# Editing a nanobody against a bacterial VRR-NUC protein

The target is a bacterial protein containing a VRR-NUC domain, a fold associated with nucleases. The site combines a helical stretch, where acidic and hydrophobic side chains mingle, with a strand and nearby loops.

Target sequence: MSGRSSRIKGAVGERKTAKELDERCPDHIKVKRGIGQARAGNEVPDVDGIDCLWPEVKTQKRANMRGAYRQAEEAAPPGRIPLAIIRDTGKTPLVVMSWKDWLDLWQEYWETRQL

Starting nanobody: QLQLQESGPGLVKPSETLSLTCTVSGGSVRTKGYLWGWIRQPPGKGLEWIGHIGYFGFTNYNPSLENRVTISVDTSKNQFSLKLSSVTAADTAVYYCARRDRSTGRLLHRGQGTLVTVSS

Modelled complex:
Amino acid sequence: MSGRSSRIKGAVGERKTAKELDERCPDHIKVKRGIGQARAGNEVPDVDGIDCLWPEVKTQKRANMRGAYRQAEEAAPPGRIPLAIIRDTGKTPLVVMSWKDWLDLWQEYWETRQL
Amino acid sequence: QLQLQESGPGLVKPSETLSLTCTVSGGSVRTKGYLWGWIRQPPGKGLEWIGHIGYFGFTNYNPSLENRVTISVDTSKNQFSLKLSSVTAADTAVYYCARRDRSTGRLLHRGQGTLVTVSS
Repeated sequence: MSGRSSRIKGAVGERKTAKELDERCPDHIKVKRGIGQARAGNEVPDVDGIDCLWPEVKTQKRANMRGAYRQAEEAAPPGRIPLAIIRDTGKTPLVVMSWKDWLDLWQEYWETRQL
Repeated sequence: QLQLQESGPGLVKPSETLSLTCTVSGGSVRTKGYLWGWIRQPPGKGLEWIGHIGYFGFTNYNPSLENRVTISVDTSKNQFSLKLSSVTAADTAVYYCARRDRSTGRLLHRGQGTLVTVSS
């Protein structure tokens, strides 16, 4: 399978994911594909604009979810939550994050609302 | 030891946007378990809570101000900020940035404060 076909599917998946996130953020947060910001010491995630997250998008016929998460975890700098976005052809997109990070998010949701 | 330092213009014209930045040192703005926020004290009045933001970006704003308030974080600069739009003379106050314990809401750290005057 050629690398060109995989790159095109990857770019389409990233653009769609960025659009979906951007539409659900406040106006002062802009979410877009993580291209055009490249510097060797300042890598960006596949979808950029949300400071607490490091979203990586995988567009494959049969994505390895644990492998995708591991790659996101390895790429994410300290202080950003690894997030693997799985966009298998013909299937409902999934998000994979660690259980610990999910519980932290859930706890903040409730604590912020009570104050 | 954590320190918070406010910066921004001391004078803002009516109808414009008040914009302040809090620089965090001795710690990281990307630390779970805390809320990063703003309070203010108008002349001759008590402290008024403006709002705060958590690690995941959840915000809670004073209902009397919420239409005009935005609090955001810049991880790369280790800063968080306040924007208050459409200001009037009633917004003249000493503004403080603050760190609170997320689970209790207790004020843990507060900056020295910066006076912002809204005047023509």

All structures and binding outcomes here are computed predictions, not measurements. Residues are numbered sequentially along each chain, without an antibody scheme. Each round edits the parent sequence, meaning the best design so far, beginning with a nanobody that the model cannot place reliably on the target.

## Round 1: Thr59 to leucine, Arg102 to tyrosine

Leucine in place of Thr59 in the CDR2 loop, with tyrosine in place of Arg102 in CDR3, is predicted to diminish binding. Neither version has a dependable pose, so contacts cannot explain why.

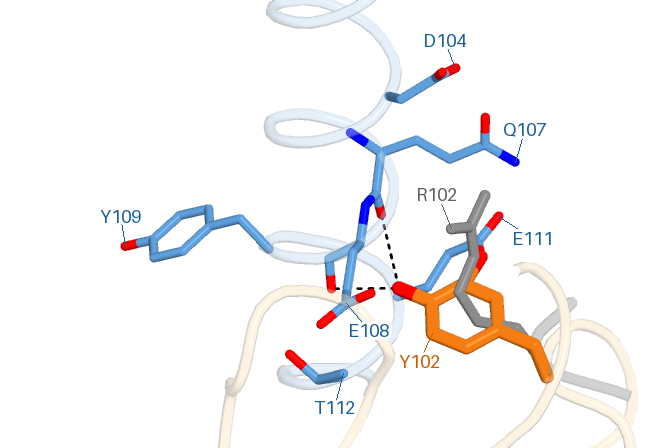
Tyrosine in place of Arg102 near target Glu108 and Glu111, with the old side chain gray, the new one orange and target residues blue. Dashes in these pictures mark polar contacts in a single prediction; the text goes by what most predictions agree on, which may be fewer bonds.

## Round 2: Gly54 to glutamate, Gly57 to phenylalanine

With glutamate in place of Gly54 and phenylalanine in place of Gly57, the nanobody is expected to be a weaker binder. Both add bulk to CDR2, but the docking remains uncertain and their effects cannot be separated.

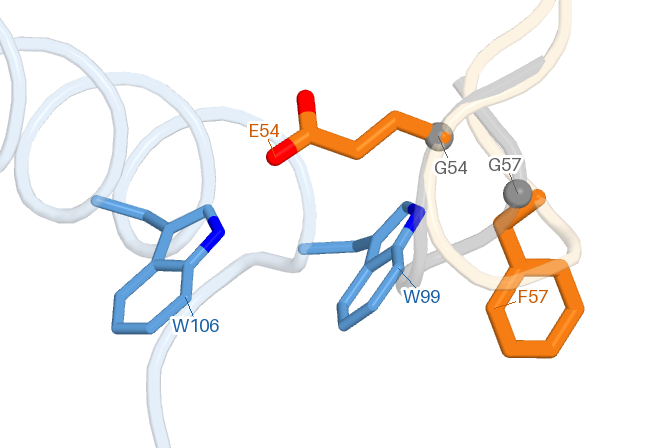
Glutamate at 54 and phenylalanine at 57 with target Trp99 and Trp106, the old binder overlaid on the new pose.

## Round 3: Phe56 to asparagine, Phe58 to tyrosine

Asparagine in place of Phe56 and tyrosine in place of Phe58 make the design less likely to bind, by the model. This more polar CDR2 still finds no convincing placement, and the starting sequence stays.

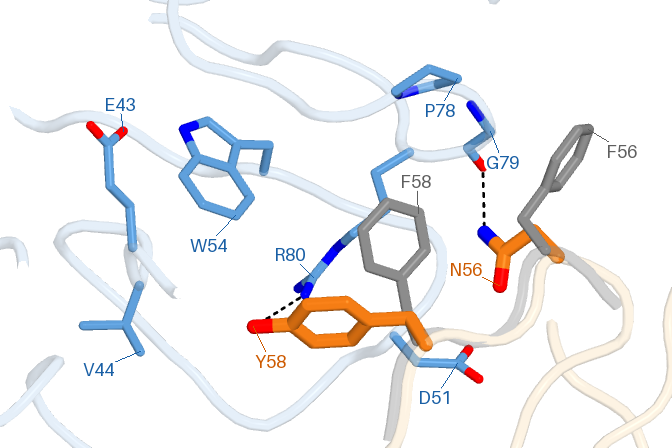
Asparagine at 56 and tyrosine at 58 with target Asp51, Trp54 and Arg80, the old binder overlaid on the new pose.

## Round 4: Gly57 to leucine

Leucine in place of Gly57 is predicted to boost binding greatly. A credible pose emerges, with this CDR2 leucine resting against Cys52 in a target loop. The contact may help, or replacing flexible glycine may steady CDR2. Leu57 joins the parent sequence.

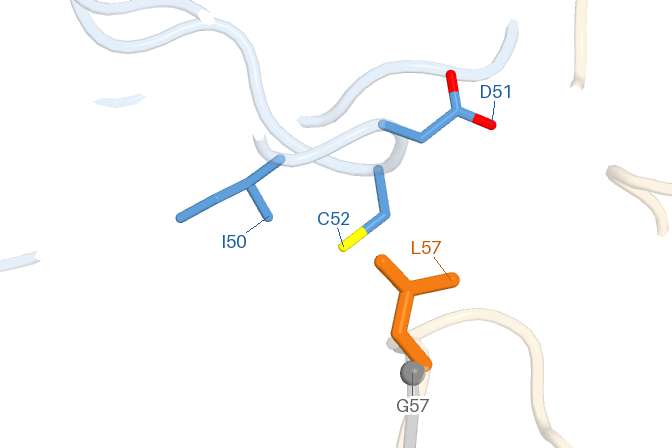
Leucine in place of Gly57 beside target Ile50, Asp51 and Cys52.

## Round 5: Lys32 to histidine, Arg102 to tyrosine

Histidine in place of Lys32 and tyrosine in place of Arg102 are together predicted to weaken binding. In CDR1, Lys32 forms salt bridges with target Asp101 and Asp104, despite the target's positive Lys100 nearby. Arg102 pairs similarly with target Glu108 and Glu111.

The replacements still touch the helix but lose these charge pairs. Hydrogen bonds from binder His52 and Tyr55 to the target backbone also vanish. Any of these losses could contribute, and both edits are dropped.

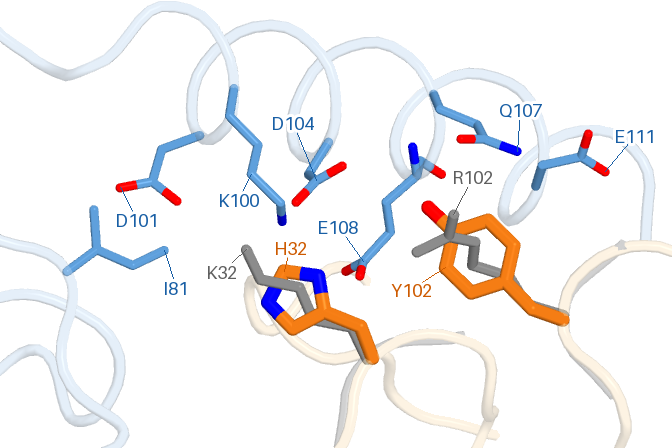
Histidine at 32 and tyrosine at 102 with target Asp101, Asp104, Gln107, Glu108 and Glu111.

## Round 6: Phe58 to tyrosine

Tyrosine in place of Phe58 is expected to give a much weaker binder. Phenylalanine nestles against target Leu105, Glu108, Tyr109 and Thr112, whereas tyrosine retains only Thr112. Binder Phe56 also loses target Ile81, and binder His52 loses its hydrogen bond. The added hydroxyl probably fits poorly in this largely nonpolar patch, so Phe58 stays.

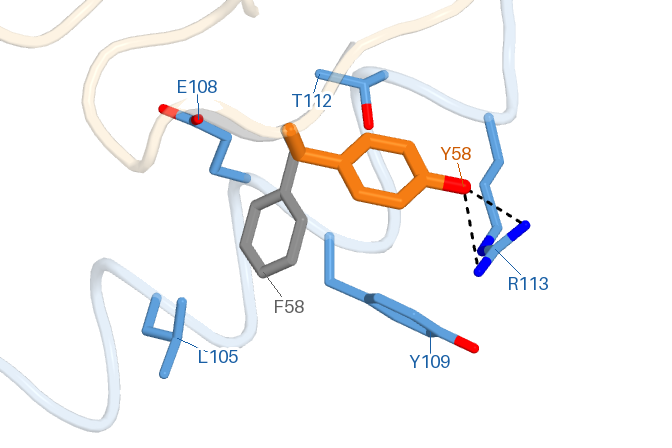
Tyrosine in place of Phe58 with target Leu105, Glu108, Tyr109 and Thr112.

## Round 7: Arg102 to glutamate

Glutamate in place of Arg102 leaves predicted binding about the same. It still lies against target Glu108 and Glu111, but the salt bridges disappear and its negative charge sits close to Glu108. Those bridges seem dispensable, perhaps because water screens surface charges. With no gain, the parent sequence keeps arginine.

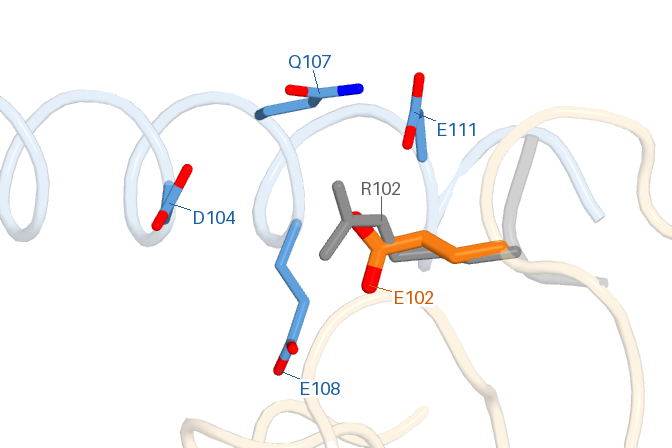
Glutamate in place of Arg102 near target Glu108 and Glu111.

## Round 8: Lys32 and Leu57 to valine

With valine in place of both Lys32 and Leu57, the nanobody is far less likely to bind, by the model. The parent's salt bridges to target Asp101 and Asp104 and its contact with target Cys52 give way to an unreliable pose. Either shorter side chain could be responsible, and neither is kept.

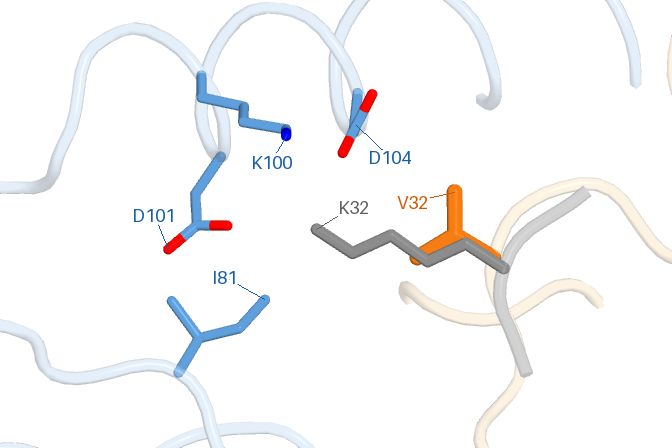
Valine in place of Lys32 with target Ile81, Lys100, Asp101 and Asp104.

## Round 9: Asn60 to phenylalanine

Predicted binding holds steady with phenylalanine in place of Asn60. This CDR2 asparagine touches target Thr112 and hydrogen-bonds to its backbone. The ring gives up that bond but spreads across Thr112, Arg113 and Leu115, plausibly an even trade. Asn60 remains.

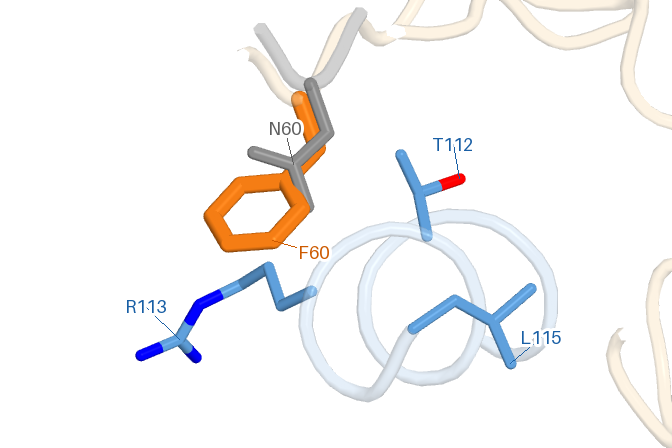
Phenylalanine in place of Asn60 beside target Thr112, Arg113 and Leu115.

## Round 10: Leu57 to aspartate

Aspartate in place of Leu57 is expected to make little difference to binding. Like leucine, it contacts target Cys52. Binder Arg30 gains a salt bridge with target Asp51, while binder Asp74 approaches that same negative charge and some contacts with target Thr112 and Leu115 fade.

Leucine stays, but aspartate's showing suggests that round 4 owes more to replacing glycine than to adding hydrophobicity.

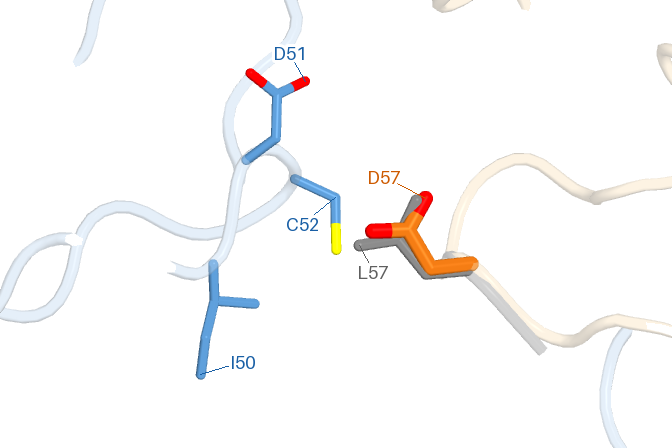
Aspartate in place of Leu57 beside target Ile50, Asp51 and Cys52.

## Round 11: Gly54 to histidine

Histidine in place of Gly54 is predicted to diminish binding sharply. Glycine only grazes target Glu108, and with histidine the model no longer settles on a pose. There may be too little room for a ring against the helix. The edit is discarded.

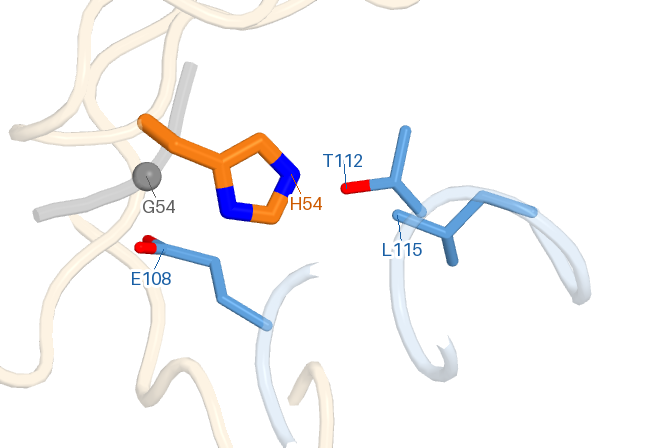
Histidine in place of Gly54 with target Glu108, Thr112 and Leu115.

## Round 12: Asp101 to glycine

Glycine in place of the binder's Asp101 leaves the design about as likely to bind, by the model. This CDR3 aspartate has no consistent target partner, and glycine merely brushes target Leu115. A new hydrogen bond from binder Ser103 to target Glu111 brings no evident benefit, so the parent sequence stands.

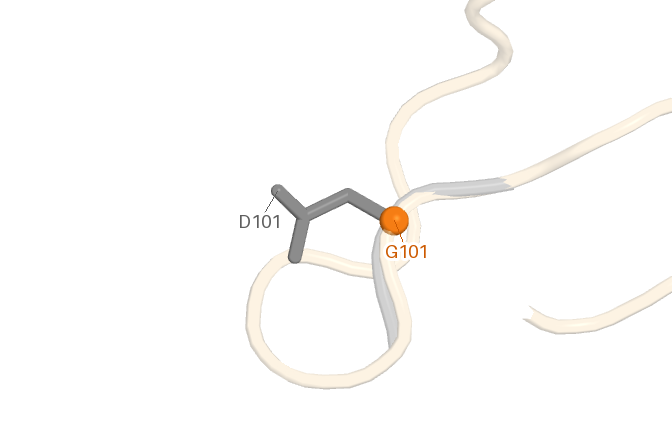
Glycine in place of binder Asp101, with no target residue close enough to draw.

## Round 13: Gly54 to alanine

Alanine in place of Gly54 is predicted to strengthen binding. A glancing touch on target Glu108 becomes real packing, although binder His52 loses its hydrogen bond to target Thr112 and binder Asn60 its packing there. A methyl group probably fills a space too tight for histidine, and may also stiffen the loop. Ala54 is carried forward.

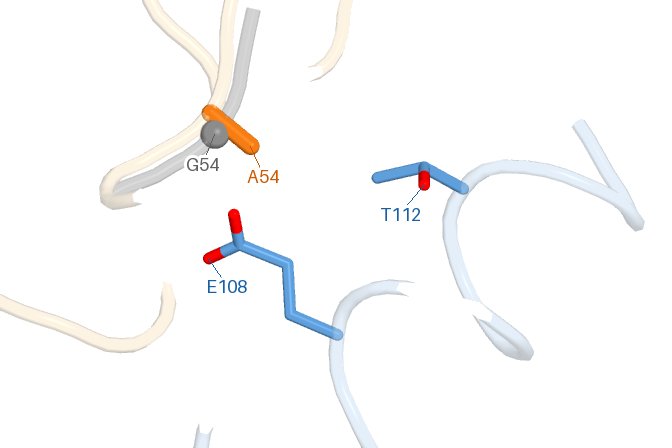
Alanine in place of Gly54 beside target Glu108 and Thr112.

## Round 14: Arg30 and Asp101 to leucine

With leucine in place of both Arg30 and the binder's Asp101, the nanobody is expected to be a stronger binder. In CDR1, Arg30 forms a salt bridge with target Asp51 and touches Cys52 and Gly79. Leu30 gives up the bridge but lies against all three, plus target Arg80.

Elsewhere, binder Thr75 packs against target Asp51 and binder Asn60 against Thr112, while binder Leu35 and Leu57 ease away from the target. Position 101 still lacks a steady contact, making Leu30 the likelier contributor, though neither edit is tested alone. Both enter the parent sequence.

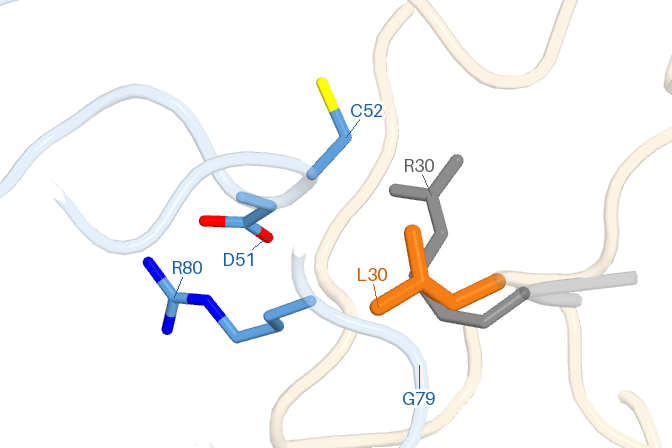
Leucine in place of Arg30 with target Asp51, Cys52, Gly79 and Arg80.

## Round 15: Leu57 to asparagine, Arg102 to leucine

Asparagine in place of Leu57, with leucine in place of Arg102, is predicted to weaken binding substantially. Position 57 only skims the target before and after, while Leu102 touches target Glu108 and Glu111 without arginine's salt bridges. Since each position tolerates an acidic residue in earlier rounds, the contacts do not readily explain so large a drop. Neither edit is kept.

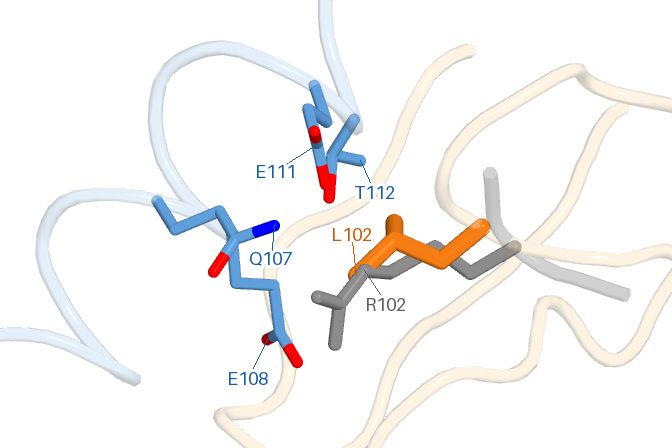
Leucine in place of Arg102 near target Gln107, Glu108, Glu111 and Thr112.

## Round 16: Phe58 to tyrosine

In the updated parent sequence, tyrosine in place of Phe58 is predicted to diminish binding. The ring again leaves target Leu105, Glu108 and Tyr109, this time resting on Thr112 and Arg113. Extra packing by binder Arg102 apparently fails to compensate, and phenylalanine is retained.

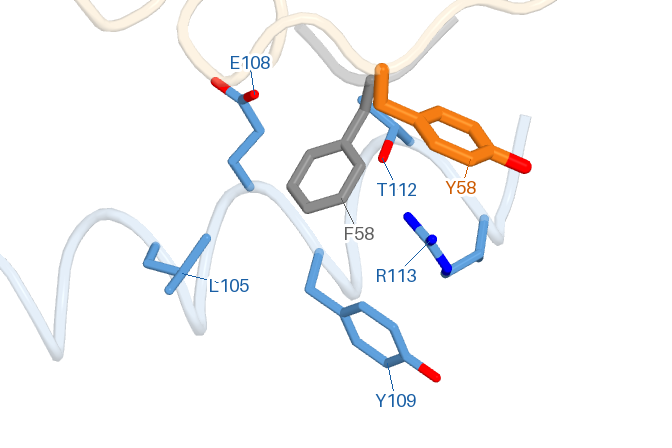
Tyrosine in place of Phe58 with target Leu105, Tyr109, Thr112 and Arg113.

## Round 17: Lys32 to proline, Phe56 to threonine

Proline in place of Lys32 and threonine in place of Phe56 make the design far less likely to bind, by the model. In the parent, Lys32 supplies two salt bridges and Phe56 covers target Ile81, Asp104, Leu105 and Glu108. The variant has no trustworthy pose. Lost charge, lost aromatic surface or proline's backbone constraint could each matter, and the pair is dropped.

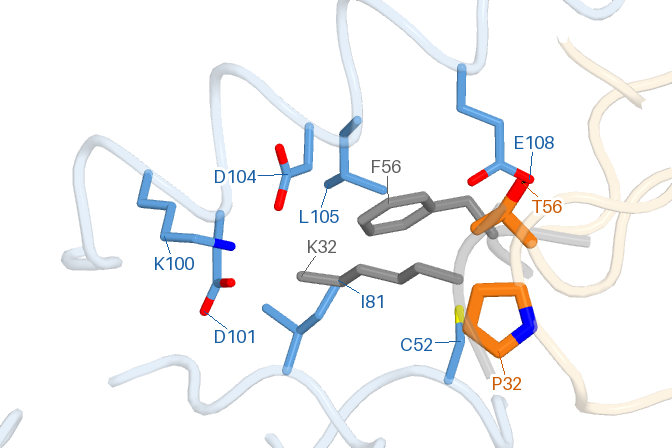
Proline at 32 and threonine at 56 with target Ile81, Asp101, Asp104, Leu105 and Glu108.

## The resulting design

The best design comes from round 14 and carries Leu30, Ala54, Leu57 and Leu101. It is expected to be a far stronger binder than the start, and its interface is modelled with confidence.

Final nanobody: QLQLQESGPGLVKPSETLSLTCTVSGGSVLTKGYLWGWIRQPPGKGLEWIGHIAYFLFTNYNPSLENRVTISVDTSKNQFSLKLSSVTAADTAVYYCARRLRSTGRLLHRGQGTLVTVSS

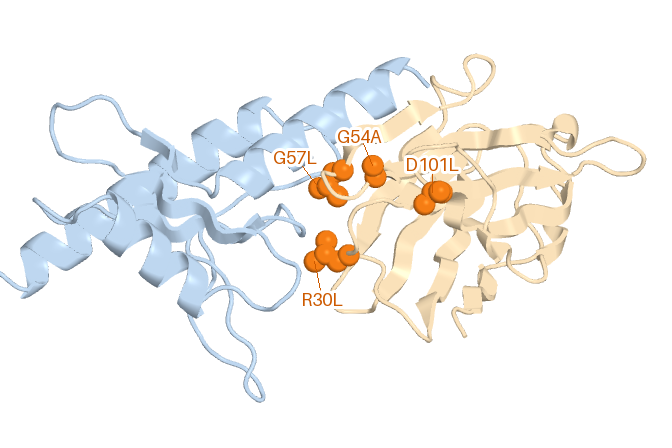
The whole final complex, with the target pale blue, the binder pale orange and side chains that differ from the start as orange spheres.

## What this target wants

The predictions favor an aromatic CDR2 against the target helix. Binder Phe56 and Phe58 share target Leu105 and Glu108, while binder Tyr55 touches Cys52 and Ile81 and hydrogen-bonds to the Gly79 backbone. The backbones of Tyr55 and Phe56 also bond to Glu108. Position 54 does best with a small alanine, and position 57 with something beyond glycine, leucine and aspartate faring similarly.

Around this core, the favored design sets Lys32 against target Asp101 and Asp104, Leu30 against the target loops, and Asn60 against Thr112. Framework Thr70 and Thr75 reach target His28 and Asp51, respectively. Binder Arg102 pairs with the helix's glutamates, though its charge appears optional.

The predictions argue against tyrosine at 58 and bulk at 54. Every variant replacing Lys32 or Phe56 also fares worse, so both are sensible to keep, although each changes only alongside another edit.